# Fitting a minibinder to a DUF3037 protein

Let's begin with an arginine. It sits in a loop at the very start of our target, a DUF3037 domain-containing protein from Nocardioides, beside a surface of strands bordered by a helix. We approach it with a helical minibinder of 89 residues. Every structure and every effect on binding here is computed, not measured.

Here is the target: MTRLSYQYVVLRCVPRPDREEFLNVGVVLYCQSTEFLDVAWRCDRDRLSSFAPSLDVDQVCAALDFVEGVCAGDSRGGTAATKPMGQRFGFLRAPKSTVLQPGPVHGGITAEPARALEHLVERLVG

And here is the starting binder: SNYEEEEEEEEELMEEVGEIIWDKLNEFMDAGNLFPNFRKNFDKIFEKAMKETDEQLEKLAKKGGYTKKEIDEAVKEIKEIFKEQAKKQ

Structure prediction before any mutation:
């Protein structure tokens, strides 16, 4: 069993940056040694609406779709998706002022990056 | 089965301890110049990270029912993994 180091960021829905309030909605995980970059997320409309009644939930879901494209390297991710995978993760972890923002970078150890990603989403997003 | 449950508990332990230690090591790298030549000073930096995470690891052990020996064995393996990764940079 080979254990691998990985990095991740939690994706935060930030309806009002001036209030410093957010709700976790997803996780992006990067494992360089296996060339793994993927996102897992929950876009529960009722939960988001309860958190921020004036939030444009379709905008949040569209932002998550963009992140999926960057991770996969497909056209949904625009110019960022054309970069090498490490640079794609660097883009996704970089500070942003949009409704969807990354939190701090974290890391860990796993035998299986895809399973770690699902565990992180379950633990940190719900 | 017992074997599947034990494997899952071991992986959960490795993931939790690994995250705690990784975050502390990252503080030393991101703090800028606290540890120049990180690769050459890995053992010293890791020892400092262990001292600064001791309370977190004790709380983890109590919460998860892990023995000191289990924590120490996880830490030893995690140190090896991170040390090998540091050599590649």
């Amino acid at each position: 069993m080979t254990r691998l180091s990985y990095q991740y960021v939690v994706l935060r829905c930030v309806p009002r940056p001036d209030r410093e309030e957010f709700l976790n909605v997803g996780v992006v995980l990067y494992c360089q040694s296996t060339e793994f970059l993927d996102v897992a997320w929950r876009c529960d409309r009722d939960r988001l609406s309860s958190f921020a009644p004036s939030l444009d939930v379709d905008q949040v879901c569209a932002a998550l779709d963009f992140v999926e494209g960057v991770c996969a390297g497909d056209s949904r991710g625009g110019t960022a998706a054309t970069k090498p995978m490490g640079q794609r993760f660097g883009f996704l972890r970089a500070p942003k002022s949009t409704v969807l923002q990354p939190g701090p970078v974290h890391g860990g150890i796993t035998a299986e990056p895809a399973r770690a990603l699902e565990h992180l989403v379950e633990r940190l997003v719900g | 089965s017992n074997y599947e449950e034990e494997e899952e508990e071991e992986e959960e332990l490795m993931e939790e301890v690994g995250e705690i230690i990784w975050d502390k090591l990252n503080e030393f790298m991101d703090a800028g110049n606290l540890f120049p030549n990180f690769r050459k000073n890995f053992d010293k930096i890791f020892e400092k990270a262990m001292k600064e995470t001791d309370e977190q690891l004790e709380k983890l052990a109590k919460k998860g029912g892990y023995t000191k020996k289990e924590i120490d064995e996880a830490v030893k393996e995690i140190k090896e993994i991170f040390k090998e990764q540091a050599k590649k940079q």

That arginine is the target's R3, and it forms salt bridges with binder residues E10, E11 and E77. Farther along the binder's first helix, W22 lies across the target's strands, while I78, I81 and F82 of the third helix gather around target I109. Each candidate is built on the best design so far and compared with it.

## E8->D and E15->K

Both positions lie in the binder's first helix. E8 has no steady partner, and E15 only grazes target I109, T110, A116 and H119. Following these mutations, the complex is predicted to be less stable. No reliable pose emerges, so we cannot say which is responsible, and we keep the starting design.

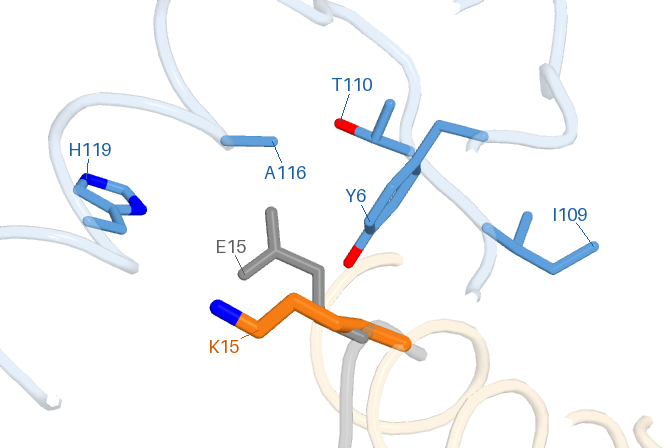
E15->K near target I109, T110, A116 and H119, with the old side chain gray, the new one orange and target residues blue. Here and below, any dashes link polar atoms that lie close in one sampled model; the description keeps to bonds found in a majority of the models.

## M14->Y and I81->V

Binder M14 rests against target R3, and binder I81 against I109. Predicted binding under this pair is improved. Y14 stays on R3, while V81 touches the target's R3, L4 and S5 as well as I109. Perhaps the smaller valine lets the third helix settle closer, though the credit belongs to the pair. Both carry forward.

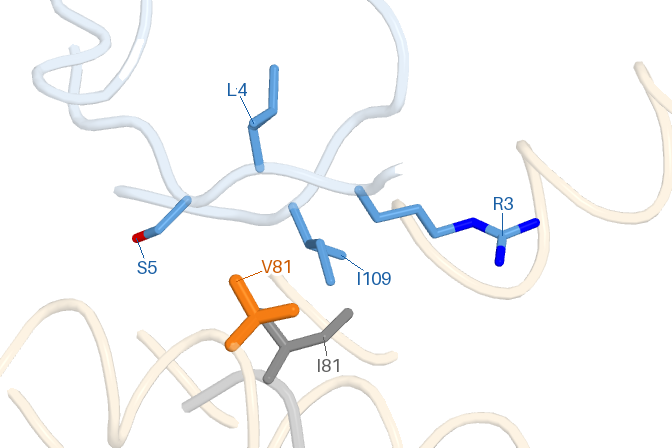
I81->V beside target R3, L4, S5 and I109.

## E10->R and E77->A

These binder glutamates both pair with target R3. What the mutations do to computed binding is weaken it sharply. Neither replacement finds a steady contact. We have removed negative charge and added positive charge near an arginine, which probably explains the drop. We discard both.

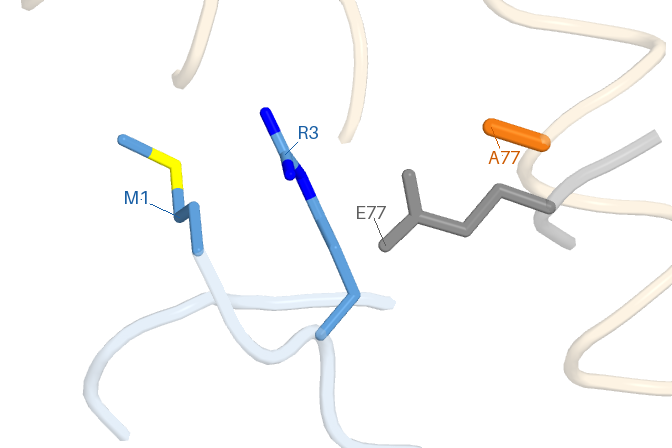
E77->A near target M1 and R3.

## I78->M

Binder I78 leans on target I109. If this mutation is made, binding is expected to be much poorer. Methionine still reaches I109, but neighboring V81 loses target L4 and F82 loses S5. The longer chain may nudge the helix out of place, so isoleucine stays for this round.

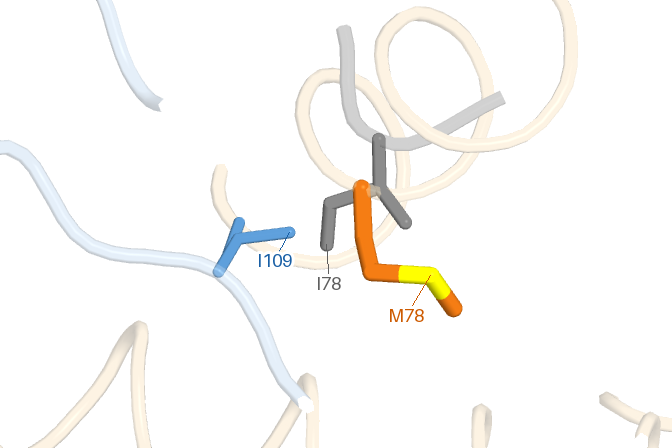
I78->M beside target I109.

## W22->A

The binder's tryptophan covers target Q7, V105, H106 and G107. This variant is predicted to reduce affinity. Alanine touches only G107 and G108, and a methyl group presumably cannot replace a broad ring lying across the strands. We keep W22.

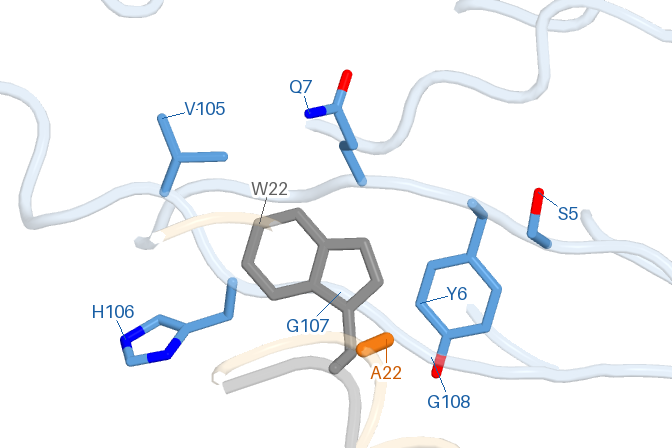
W22->A over target Q7 and V105 through G108.

## E19->Q and W22->A

Now the same truncation comes with a mutation at binder E19, which forms a salt bridge with target R123. The modelled interaction suffers badly. Q19 hydrogen-bonds to R123 instead, and A22 retains only G107. Losing the ring and the charge pair together may loosen this end of the helix. Neither is kept.

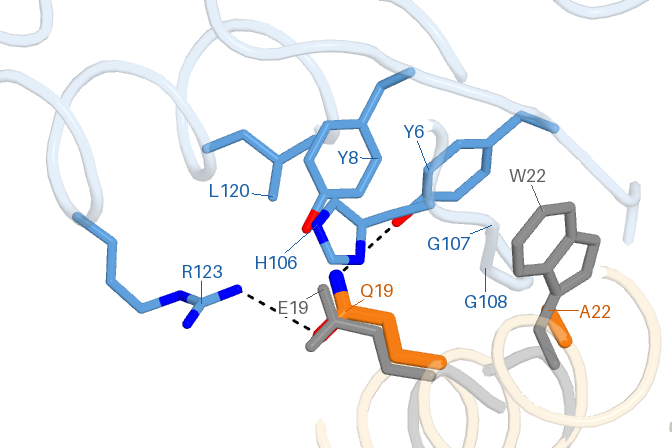
E19->Q and W22->A among target Y6, Y8, H106, G107 and R123.

## V81->S

Binder V81 nestles against target R3, L4, S5 and I109. Following this mutation, the computed complex is far less stable. Serine hardly reaches any of them, which suggests this spot needs nonpolar bulk that a small hydroxyl side chain lacks. Valine remains.

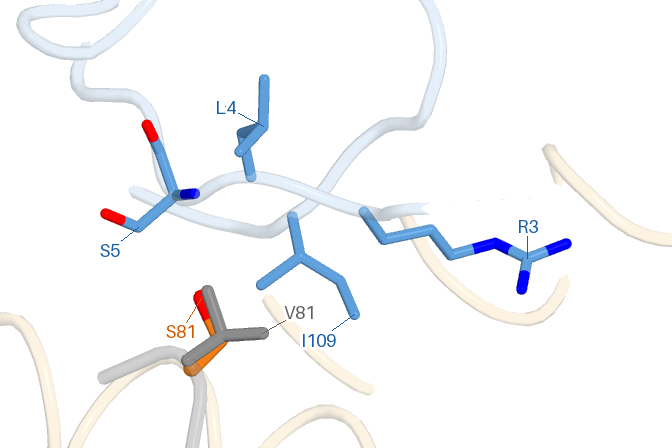
V81->S beside target R3, L4, S5 and I109.

## Q85->G

In the third helix, binder Q85 touches target S5 and hydrogen-bonds to Q32. Binding under this mutation is predicted to be impaired. Glycine makes no lasting contact, and its flexibility may also soften the helix. We leave Q85 in place.

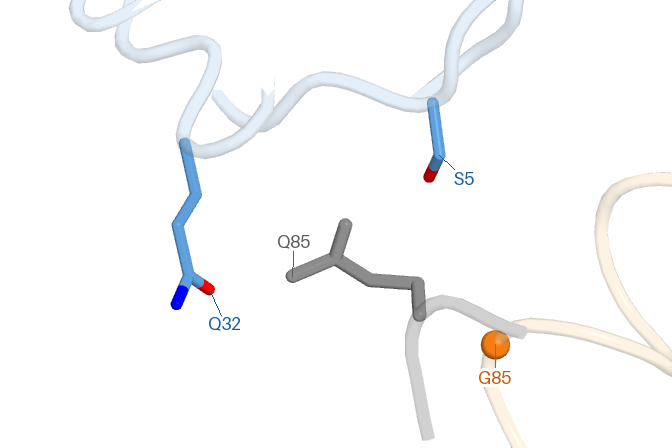
Q85->G near target S5 and Q32.

## Y14->F and W22->G

Binder Y14 lies on target R3, and W22 on the patch around V105 and H106. Together these mutations weaken predicted binding. F14 holds R3 and adds I109, but G22 merely brushes the target. Binder N26 picks up Q7, V105 and H106, apparently without making up for the tryptophan. We drop both, with phenylalanine's own effect unresolved.

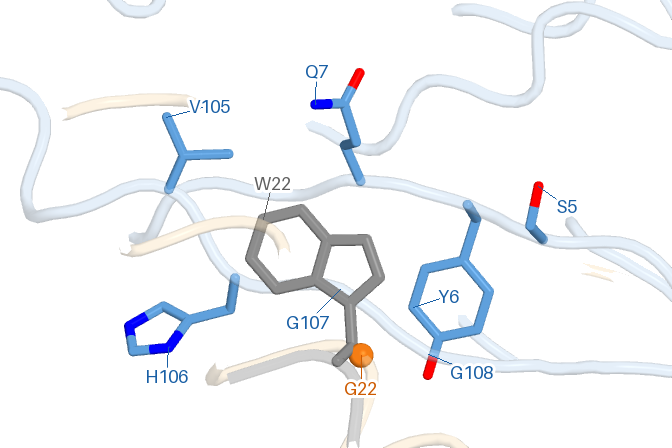
W22->G over target Q7 and V105 through G108.

## Y14->E and N26->F

Here we exchange the binder's ring on target R3 for an acid, and also mutate N26, which skims target V105. With both in place, binding is expected to be much poorer. E14 does form a salt bridge with R3, but binder E11 loses its own, and F26 only grazes target R93 and V105. The extra acid may simply compete for the arginine. Neither mutation survives.

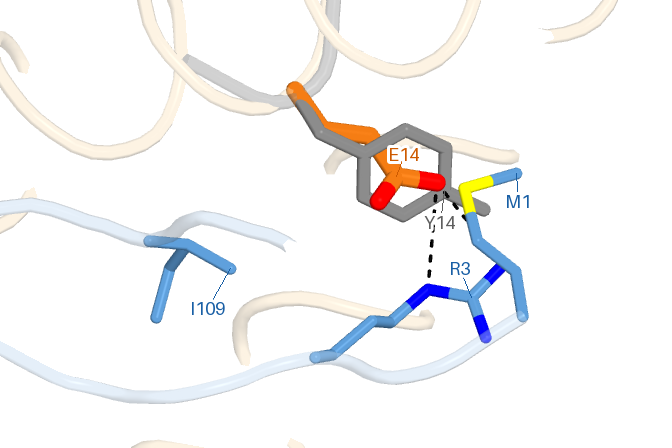
Y14->E near target M1, R3 and I109.

## E77->R

Binder E77 both lies against target R3 and pairs with its charge. Reversing that charge is computed to lower affinity. The new arginine sits close to R3, where repulsion is the likely cost. Glutamate stays.

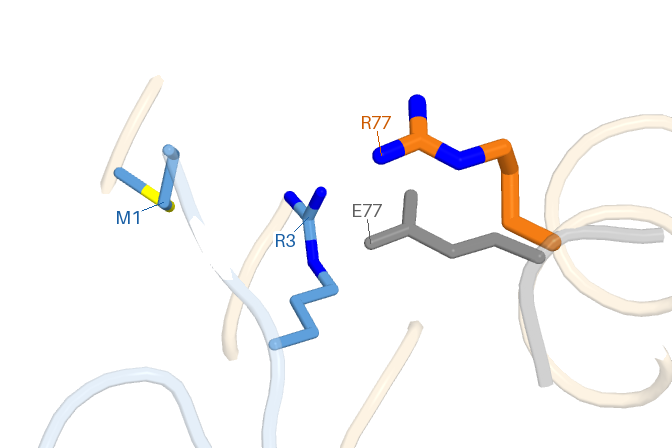
E77->R near target M1 and R3.

## E11->Y and W22->N

Binder E11 touches target M1, pairs with R3 and hydrogen-bonds to the backbone of A111, while W22 covers its strand patch. The predicted interaction suffers severely. The binder has no convincing pose, plausibly because two separate footholds change at once. We set this candidate aside.

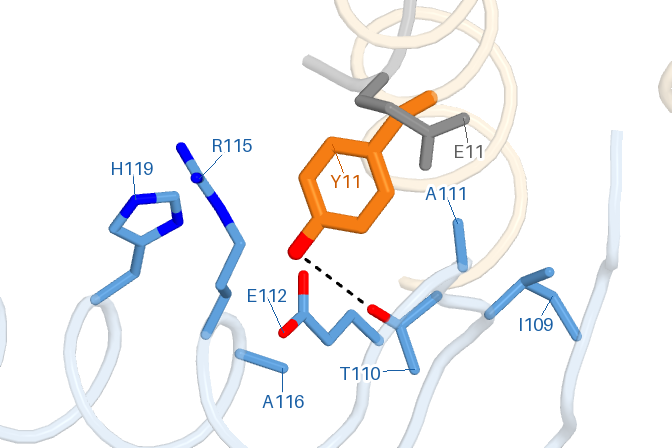
E11->Y near target I109, T110, A111 and R115.

## I78->Y and V81->S

Both binder residues contact target I109, and V81 also meets R3, L4 and S5. Following these mutations, the complex is modelled as far less stable. Again there is no trustworthy pose. Serine was already costly alone, so we cannot judge how much the bulky tyrosine adds. Both are rejected.

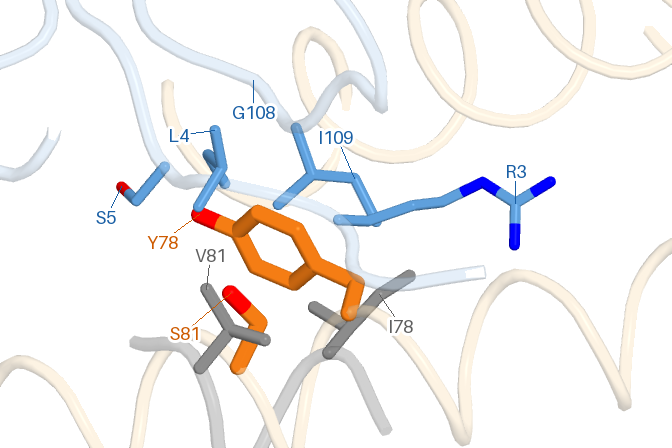
I78->Y and V81->S around target R3, L4, S5 and I109.

## E16->R and E19->Q

Binder E16 has no regular partner, and E19 has its salt bridge to target R123. Predicted binding under this pair is improved. Q19 hydrogen-bonds to target Y6 and R123, and R16 lies against R123 despite their like charges. Arginines can stack, which may offset the repulsion. We earlier saw Q19 fare poorly alongside A22, but neither candidate isolates it. This pair joins the best design so far.

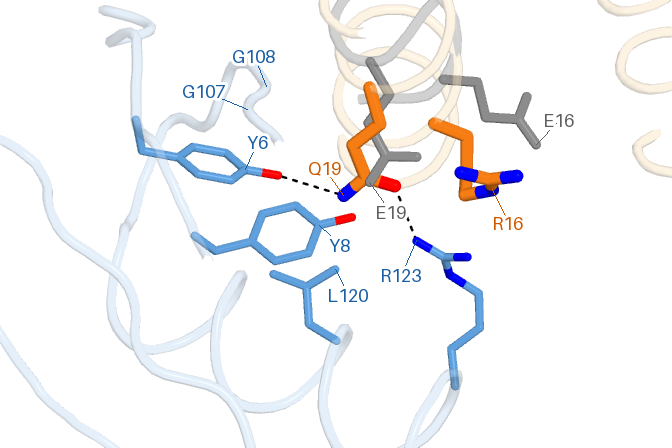
E16->R and E19->Q near target Y6, Y8 and R123.

## E12->K

Binder E12 makes no sustained contact with the target. What this mutation does to computed binding is strengthen it. K12 rests on target H119, and binder E8 and E15 now engage that histidine too. Lysine may ease repulsion among the binder's many glutamates, and it puts a positive charge near target E122. We carry it forward.

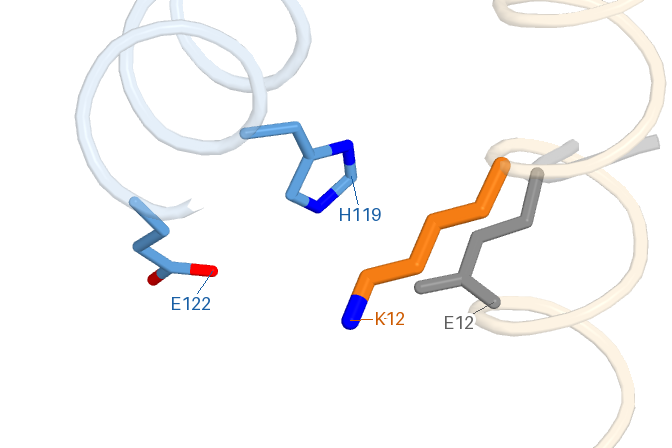
E12->K beside target H119 and E122.

## W22->A and K59->E

We return to binder W22, still spanning target Q7 and V105 through G107, and add a mutation at K59, which has no steady contact from the second helix. If both are made, binding is predicted to be much poorer. A22 keeps only G107, and E59 finds no partner. The missing ring is the likelier cause, though the contacts cannot tell us what E59 contributes. We keep neither.

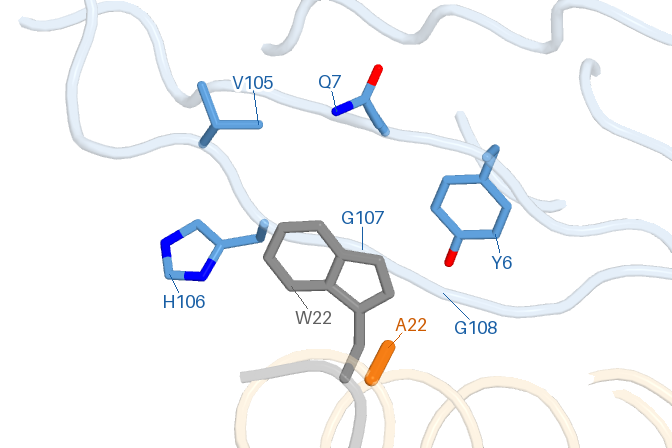
W22->A over target Y6, Q7 and V105 through G108.

## I78->A

Binder I78 still sits against target I109. This variant is predicted to enhance affinity. Alanine scarcely meets I109, but binder E77 now reaches it, V81 gains R3 and E11 gains packing on A111, although E10 loses its salt bridge. Recall the poor results with methionine and tyrosine: space seems tight here, and a small residue may let its neighbors close in. A78 is adopted.

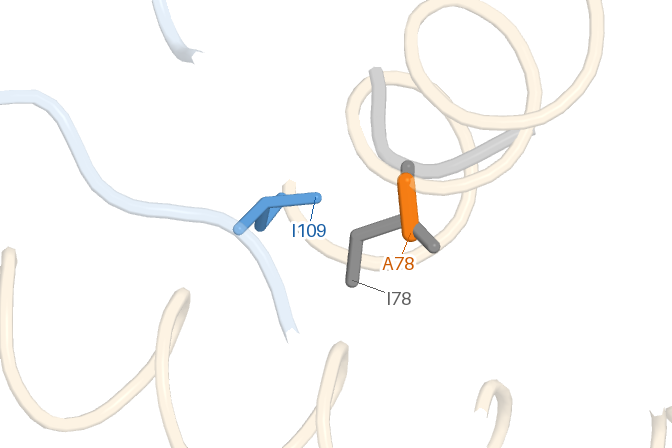
I78->A beside target I109.

## G18->Y

Binder G18 faces target G107, G108 and I109, with only slight contact. The modelled interaction suffers heavily with tyrosine. No dependable pose remains, probably because the helix passes too close to the strand to fit a ring. Glycine stays.

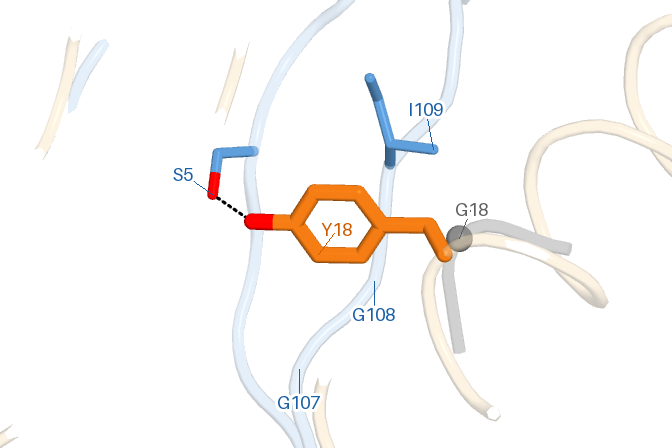
G18->Y against target S5, G107, G108 and I109.

## What this target wants

The best design overall carries E12->K, M14->Y, E16->R, E19->Q, I78->A and I81->V. It is predicted to bind far better than the start, with a confidently modelled interface.

Here is its sequence: SNYEEEEEEEEKLYERVGQIIWDKLNEFMDAGNLFPNFRKNFDKIFEKAMKETDEQLEKLAKKGGYTKKEIDEAVKEAKEVFKEQAKKQ

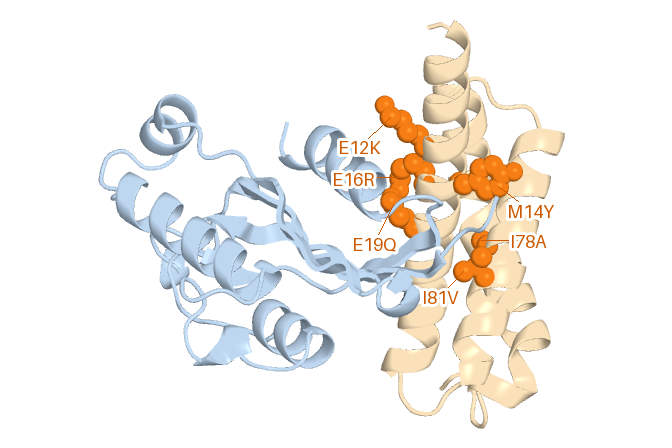
The final complex, with the target pale blue, the binder pale orange and side chains that differ from the start as orange spheres.

So what do the predictions favor? Around target R3, they favor acids at binder positions 11 and 77, with Y14 lying against the arginine. Across the target's strands, they favor a broad aromatic at binder position 22, since every candidate that removes W22 fares worse.

Near target I109, they favor a close fit: glycine at binder position 18, alanine at 78 and a compact nonpolar valine at 81, with F82 alongside and Q85 retained. Along the target's helix, they favor binder K12, which meets H119 and E122 in the final model, with E8 and E15 hydrogen-bonding to H119. R16 and Q19 are favored as a pair at target R123.

They argue against positive charge facing R3, bulky side chains at binder positions 18 and 78, serine at 81 and glycine at 85.